Client: What surface does my minibinder cover on this MPN domain-containing protein from Ixodidae?

Target: MAGGSADVQFGVRAFSKMIMHCLKYPQNSVNGVLLADERRRAGDQASSQLHIVDSVPLFHQCLGLTPMLEVALVQIDQHCKNAGLVIAGYYQANEHLRDSAPDQIALRVADKVAENFADACLVMIDNQLVSLDCDKAPVVVYANQDGRWRERPFALAEKTLDVTSSLCRAKAYRALADFDNHLDDIRRDWCNLEINEEIARCL

Starting binder: MSVEEKFAFLEELLENFPDKELREYMLRKAERYMELARESGDGEEIFKALVKMLQKILEYYDSSNYSPEEKEALEKLKKFLEENS

Consultant: It covers a hydrophobic patch formed by target Leu65, Pro67, Met68, Val71, Leu183 and Ile186, bordered by acidic Asp180, Asp184 and Asp185. The binder's second and third helices lie against it. All structures and outcomes here are computed, with none measured experimentally.

Client: Could L36I boost the predicted affinity for the target?

Consultant: No, it is predicted to reduce binding. Both side chains touch target Asp185, so the contacts don't explain the drop. Beta-branched isoleucine may suit the second helix less well.

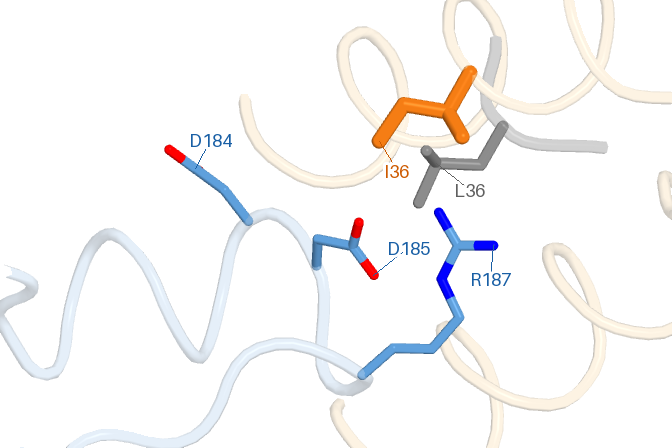
L36I near target Asp184, Asp185 and Arg187, with the old side chain gray, the new orange and target residues blue. In every panel, a dashed line is a polar contact in that particular model; the text goes by what most predictions agree on, which may be fewer bonds.

Client: Is K29R/Y33F/L36F likely to strengthen binding?

Consultant: No, it is expected to weaken it greatly, and no reliable complex emerges. Binder Lys29 normally forms a salt bridge with target Asp184, while binder Tyr33 hydrogen-bonds to the target backbone. Phenylalanine lacks the necessary hydroxyl, though any of these edits could be responsible.

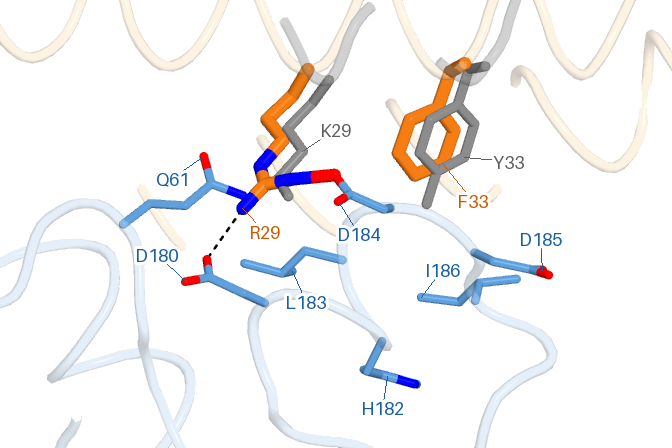
K29R and Y33F near target Asp180, Leu183, Asp184 and Ile186.

Client: Is binding lower or higher after L22F/R28F/K29Y?

Consultant: Much lower, by prediction, with no dependable placement. Aromatics replace binder Leu22, which touches target Met68, and two positive residues that bond to target Gln61 and Asp184. Losing positive charge beside an acidic border may hurt.

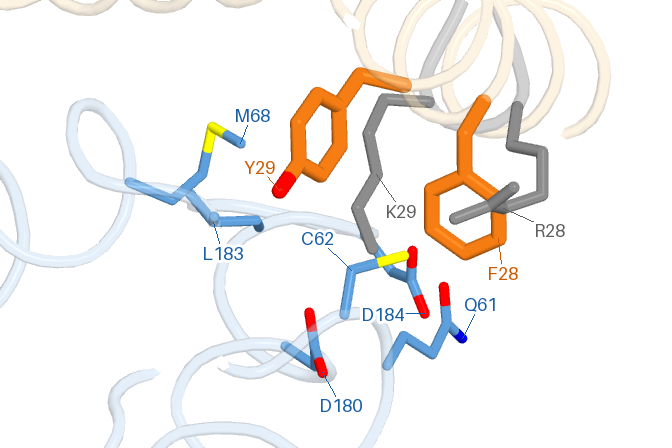
K29Y and R28F overlaid on the earlier pose, near target Gln61, Asp180 and Asp184.

Client: Can the L22I/R28M/K29F variant out-bind the running best?

Consultant: No, it is predicted to fall far short. Its contacts are uncertain, but hydrophobic side chains at binder positions 28 and 29 cannot reproduce the original polar bonds.

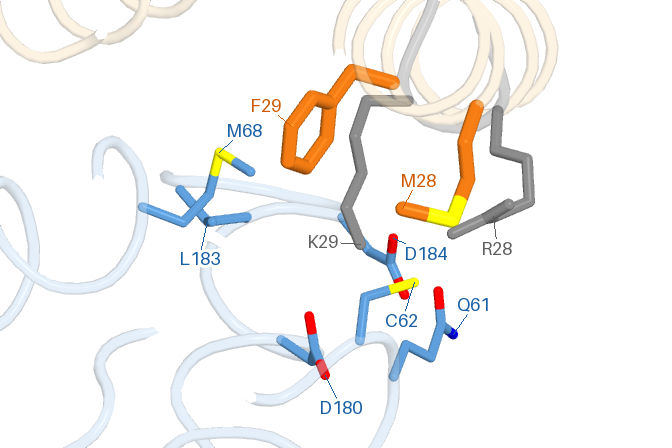
K29F and R28M overlaid on the earlier pose, near target Gln61, Asp180 and Asp184.

Client: Could Y25M/Y33L/L36W boost binding?

Consultant: No, modelled binding drops sharply, and the docking is unclear. Both binder tyrosines combine packing against target Leu183 with hydrogen bonding, a double role their replacements probably cannot fill.

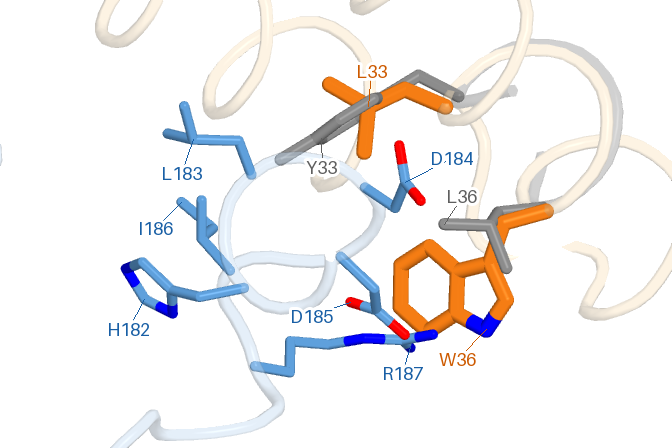
Y33L and L36W overlaid on the earlier pose, near target Leu183, Asp184 and Asp185.

Client: Is L22V/Y25Q/K56V likely to strengthen binding?

Consultant: No, it is predicted to weaken it severely, with no settled arrangement. Binder Tyr25 spans target Leu65, Met68 and Leu183, so losing its ring is a plausible cause, though not an isolated one.

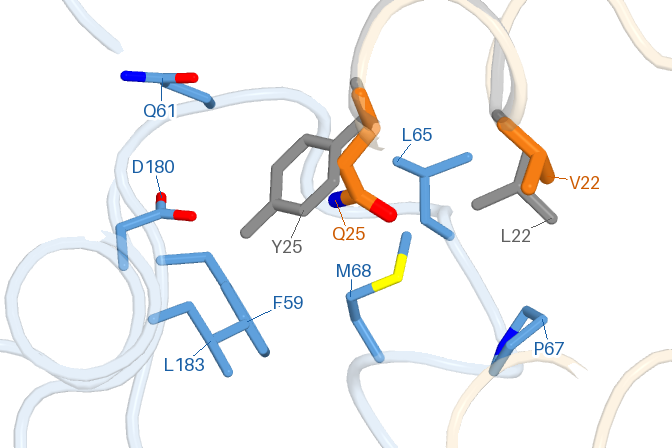
Y25Q and L22V overlaid on the earlier pose, near target Leu65, Met68 and Asp180.

Client: Is binding lower or higher after L22N?

Consultant: Much higher, by prediction, making this the running best. Binder Leu22 rests on target Met68, whereas asparagine meets target Pro67. Binder Ala49 shifts from target Ile186 to Arg187, binder Lys52 picks up Ile186, and binder Arg28 loses its hydrogen bond to target Gln61. Asparagine shows no hydrogen bond to the target, so the gain may reflect a subtle reseating.

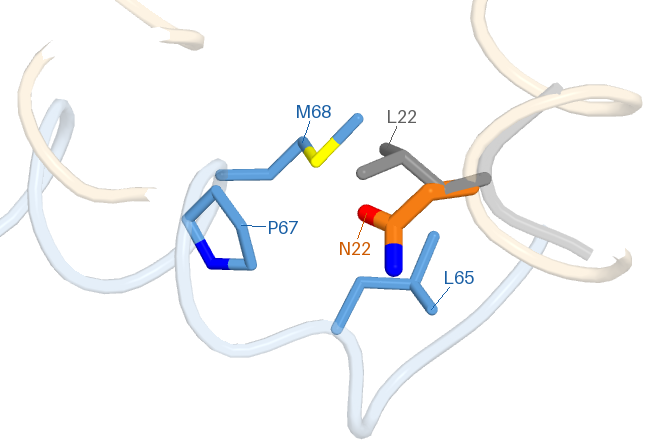
L22N near target Leu65, Pro67 and Met68.

Client: Can the E45K/K56I/Y61F variant out-bind the running best?

Consultant: Yes, it is predicted to, and all three edits carry forward with L22N. Binder Lys56 only grazes target Val71, while isoleucine packs against target Ile186. Binder Phe61 keeps target Pro67 and adds Met68, and binder Ile57 gains target Val71. This hydrophobic packing may outweigh placing binder Lys45 near the similarly charged target Arg187, but no edit earns individual credit.

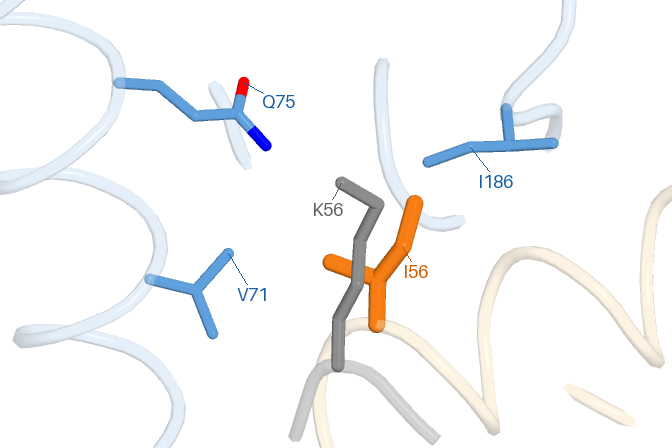
K56I near target Val71, Gln75 and Ile186.

Client: Could I46F/A49Q/Y60F boost binding?

Consultant: No, it is expected to reduce binding greatly. Binder Phe46 meets target Arg187, binder Gln49 meets target Ile186, and binder Phe60 keeps the tyrosine's partners. However, binder Tyr25, Lys29 and Tyr33 each lose an interaction, suggesting that third-helix edits can unsettle the second helix.

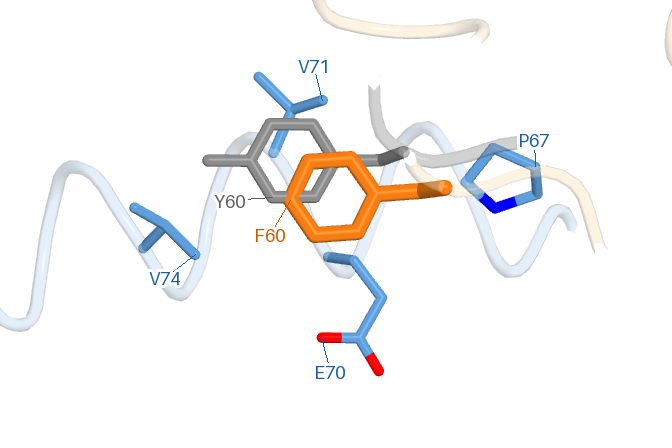
Y60F near target Pro67, Glu70, Val71 and Val74.

Client: Is binding lower or higher after K52Y?

Consultant: Far lower, as modelled, with no trustworthy complex. Binder Lys52 lies against target Ile186, and a rigid ring may not fit where that flexible chain does.

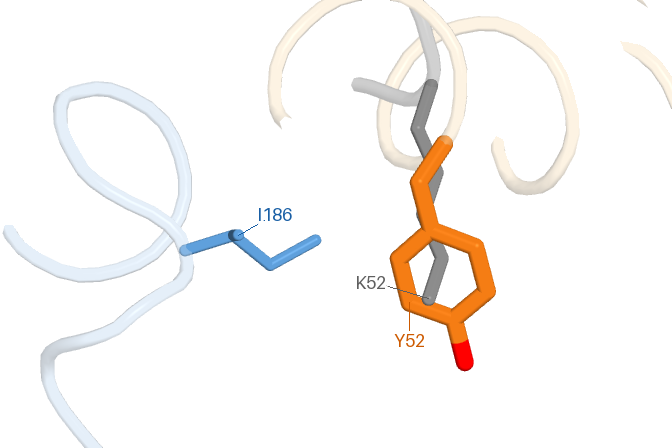
K52Y near target Ile186.

Client: Can the R32N/K52Y/I57M variant out-bind the running best?

Consultant: No, it is expected to fall far short, and its placement is unresolved. Binder Arg32 normally touches target Asp184, and binder Ile57 touches target Met68 and Val71. Since K52Y alone does comparable harm, this says little about the other edits.

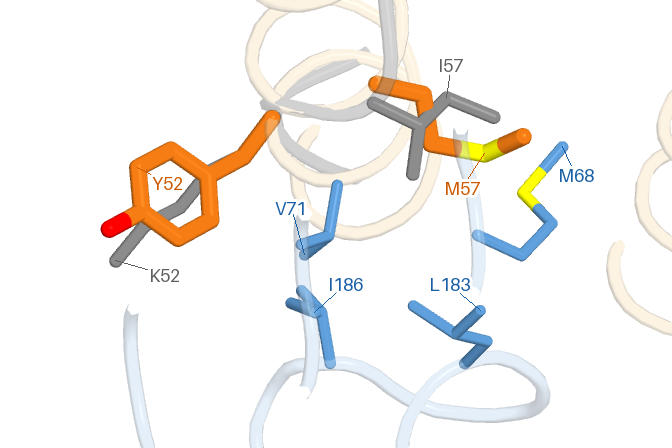
I57M and K52Y overlaid on the earlier pose, near target Met68, Val71 and Ile186.

Client: Could M53Y boost binding?

Consultant: No, computed binding falls sharply, without a clear docking position. Binder Met53 nestles against target Leu183 and Ile186, where tyrosine is probably too bulky or too polar at its tip.

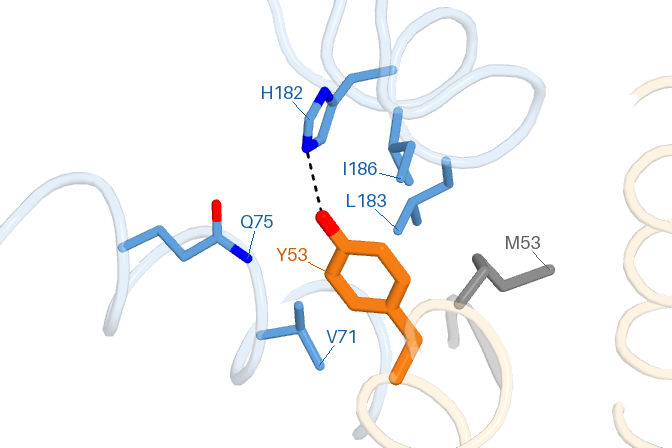
M53Y near target Val71, Leu183 and Ile186.

Client: Is Y33A/L36S/L50W likely to strengthen binding?

Consultant: No, it is expected to weaken it greatly. Binder Ser36 gains a hydrogen bond to target Asp185, but binder Trp50 only brushes target Leu183. Binder Ala33 gives up tyrosine's packing and its bonds to the backbone of target Leu183, Asp185 and Ile186, which may outweigh the gains here and elsewhere.

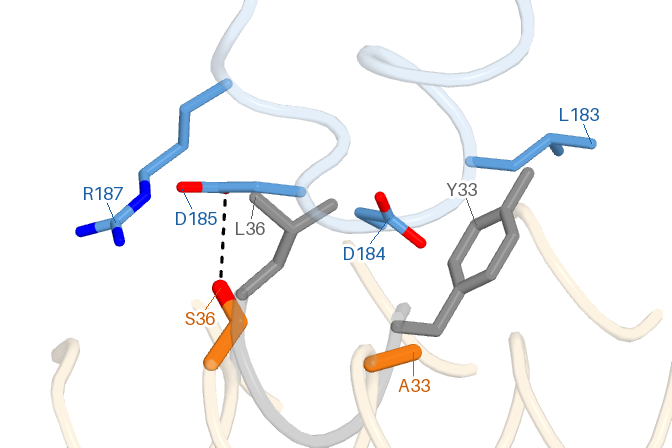
Y33A and L36S near target Leu183, Asp184 and Asp185, with the old binder overlaid on the new pose.

Client: Is binding lower or higher after Y33M/A49L/M53R?

Consultant: Predicted binding is far lower, and the new contacts cannot be assigned. The variant removes binder Tyr33's hydroxyl, enlarges Ala49 and puts a charge where Met53 meets hydrophobic target residues. Each could contribute.

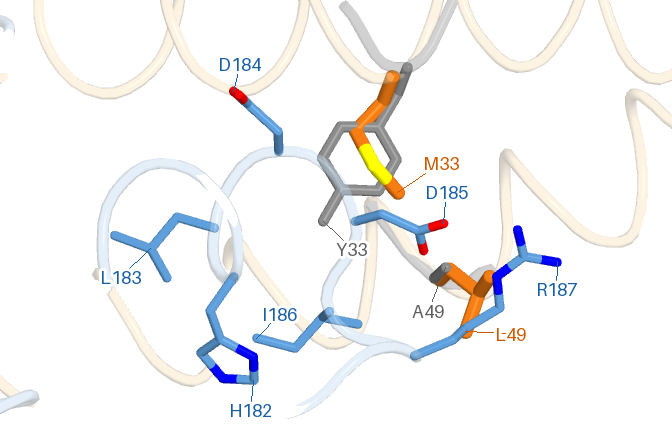
Y33M and A49L overlaid on the earlier pose, near target Leu183, Ile186 and Arg187.

Client: Can the N22L/L36N/Y60F variant out-bind the running best?

Consultant: No, as modelled it falls far short. Binder position 22 returns from target Pro67 to Met68, binder Asn36 scarcely reaches target Asp185, and binder Phe60 retains the ring's contacts. Undoing L22N is a natural suspect, though the other edits may matter too.

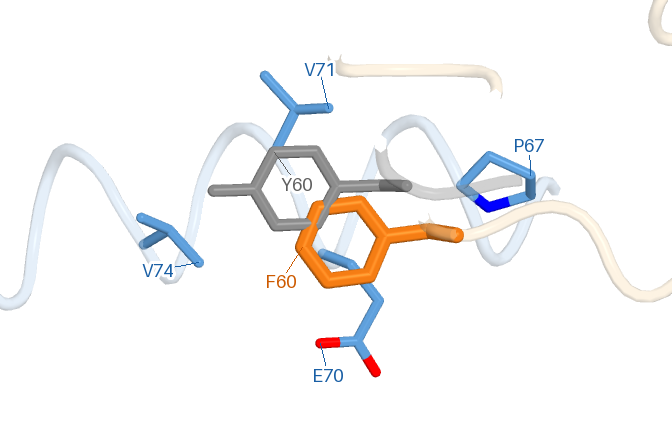
Y60F near target Pro67, Glu70, Val71 and Val74.

Client: Could N22W/A49Y/F61S boost binding?

Consultant: No, it is predicted to reduce binding heavily. Binder Trp22 still touches target Pro67, and binder Tyr49 hydrogen-bonds to target Gln75 and His182. Yet binder Ser61 loses target Pro67 and Met68, the binder shifts, and its Tyr25 releases target Leu65 and Asp180. The new bonds apparently cannot offset those losses.

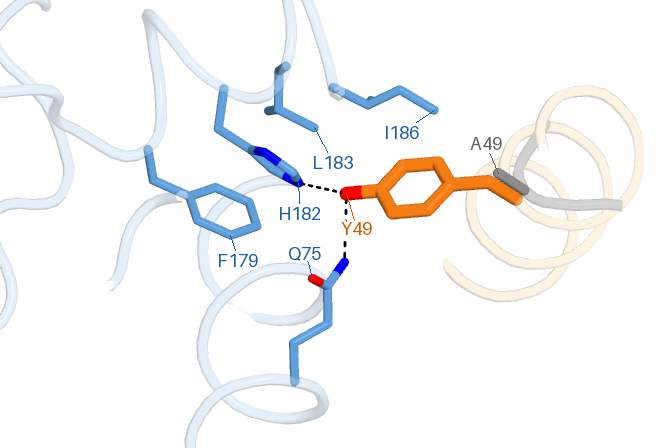
A49Y near target Gln75, His182 and Ile186, with the old binder overlaid on the new pose.

Client: Is I57M alone likely to strengthen binding?

Consultant: No, it is expected to weaken it drastically, leaving no convincing complex. Methionine is also hydrophobic, so isoleucine's compact, branched shape may be what suits target Met68 and Val71.

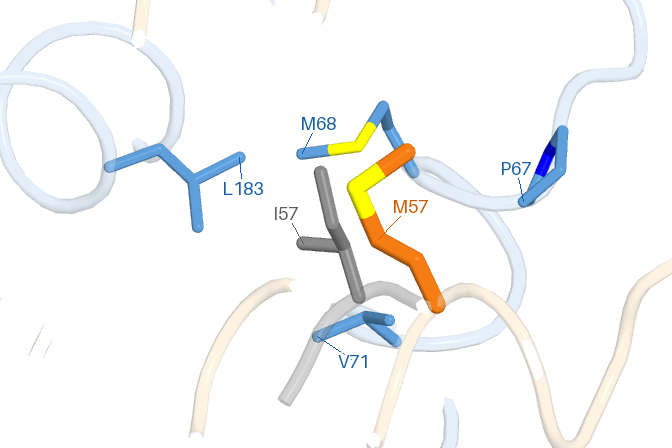
I57M near target Pro67, Met68, Val71 and Leu183.

Client: Is binding lower or higher after I46F alone?

Consultant: Much lower, by prediction. Phenylalanine presses against target Arg187, which isoleucine hardly reaches, while binder Tyr25 loses its packing against target Asp180. These small changes don't explain so large a drop.

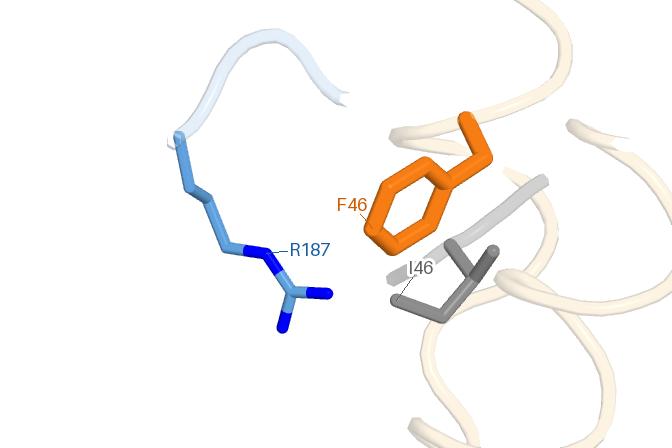
I46F near target Arg187.

Client: Which design comes out best overall?

Consultant: The L22N/E45K/K56I/Y61F variant, predicted to bind far better than the start.

Final binder: MSVEEKFAFLEELLENFPDKENREYMLRKAERYMELARESGDGEKIFKALVKMLQIILEYFDSSNYSPEEKEALEKLKKFLEENS

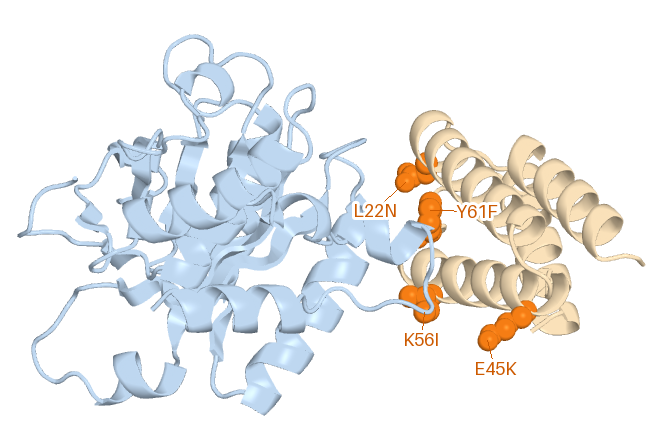
The final complex, with the target pale blue, the binder pale orange and side chains that differ from the start as orange spheres.

Client: What does this target want from a binder?

Consultant: On the binder's second helix, the predictions favor asparagine over leucine at 22, beside target Pro67. They also favor side chains that both pack and hydrogen-bond along the target's Asp180 to Ile186 stretch: tyrosines at 25 and 33, and a positive lysine at 29. Evidence for those three comes only from combined edits. Leucine is preferred to isoleucine at 36.

Further along the binder, they favor flexible Lys52 and Met53 against target Ile186, and branched Ile57 against target Met68 and Val71. Binder Ile56, Tyr60 and Phe61 extend that hydrophobic cover, though their separate contributions are unknown.

The predictions argue against aromatic bulk at binder positions 46, 52 and 53, methionine at 57, and trading the second helix's polar bonds for new contacts elsewhere.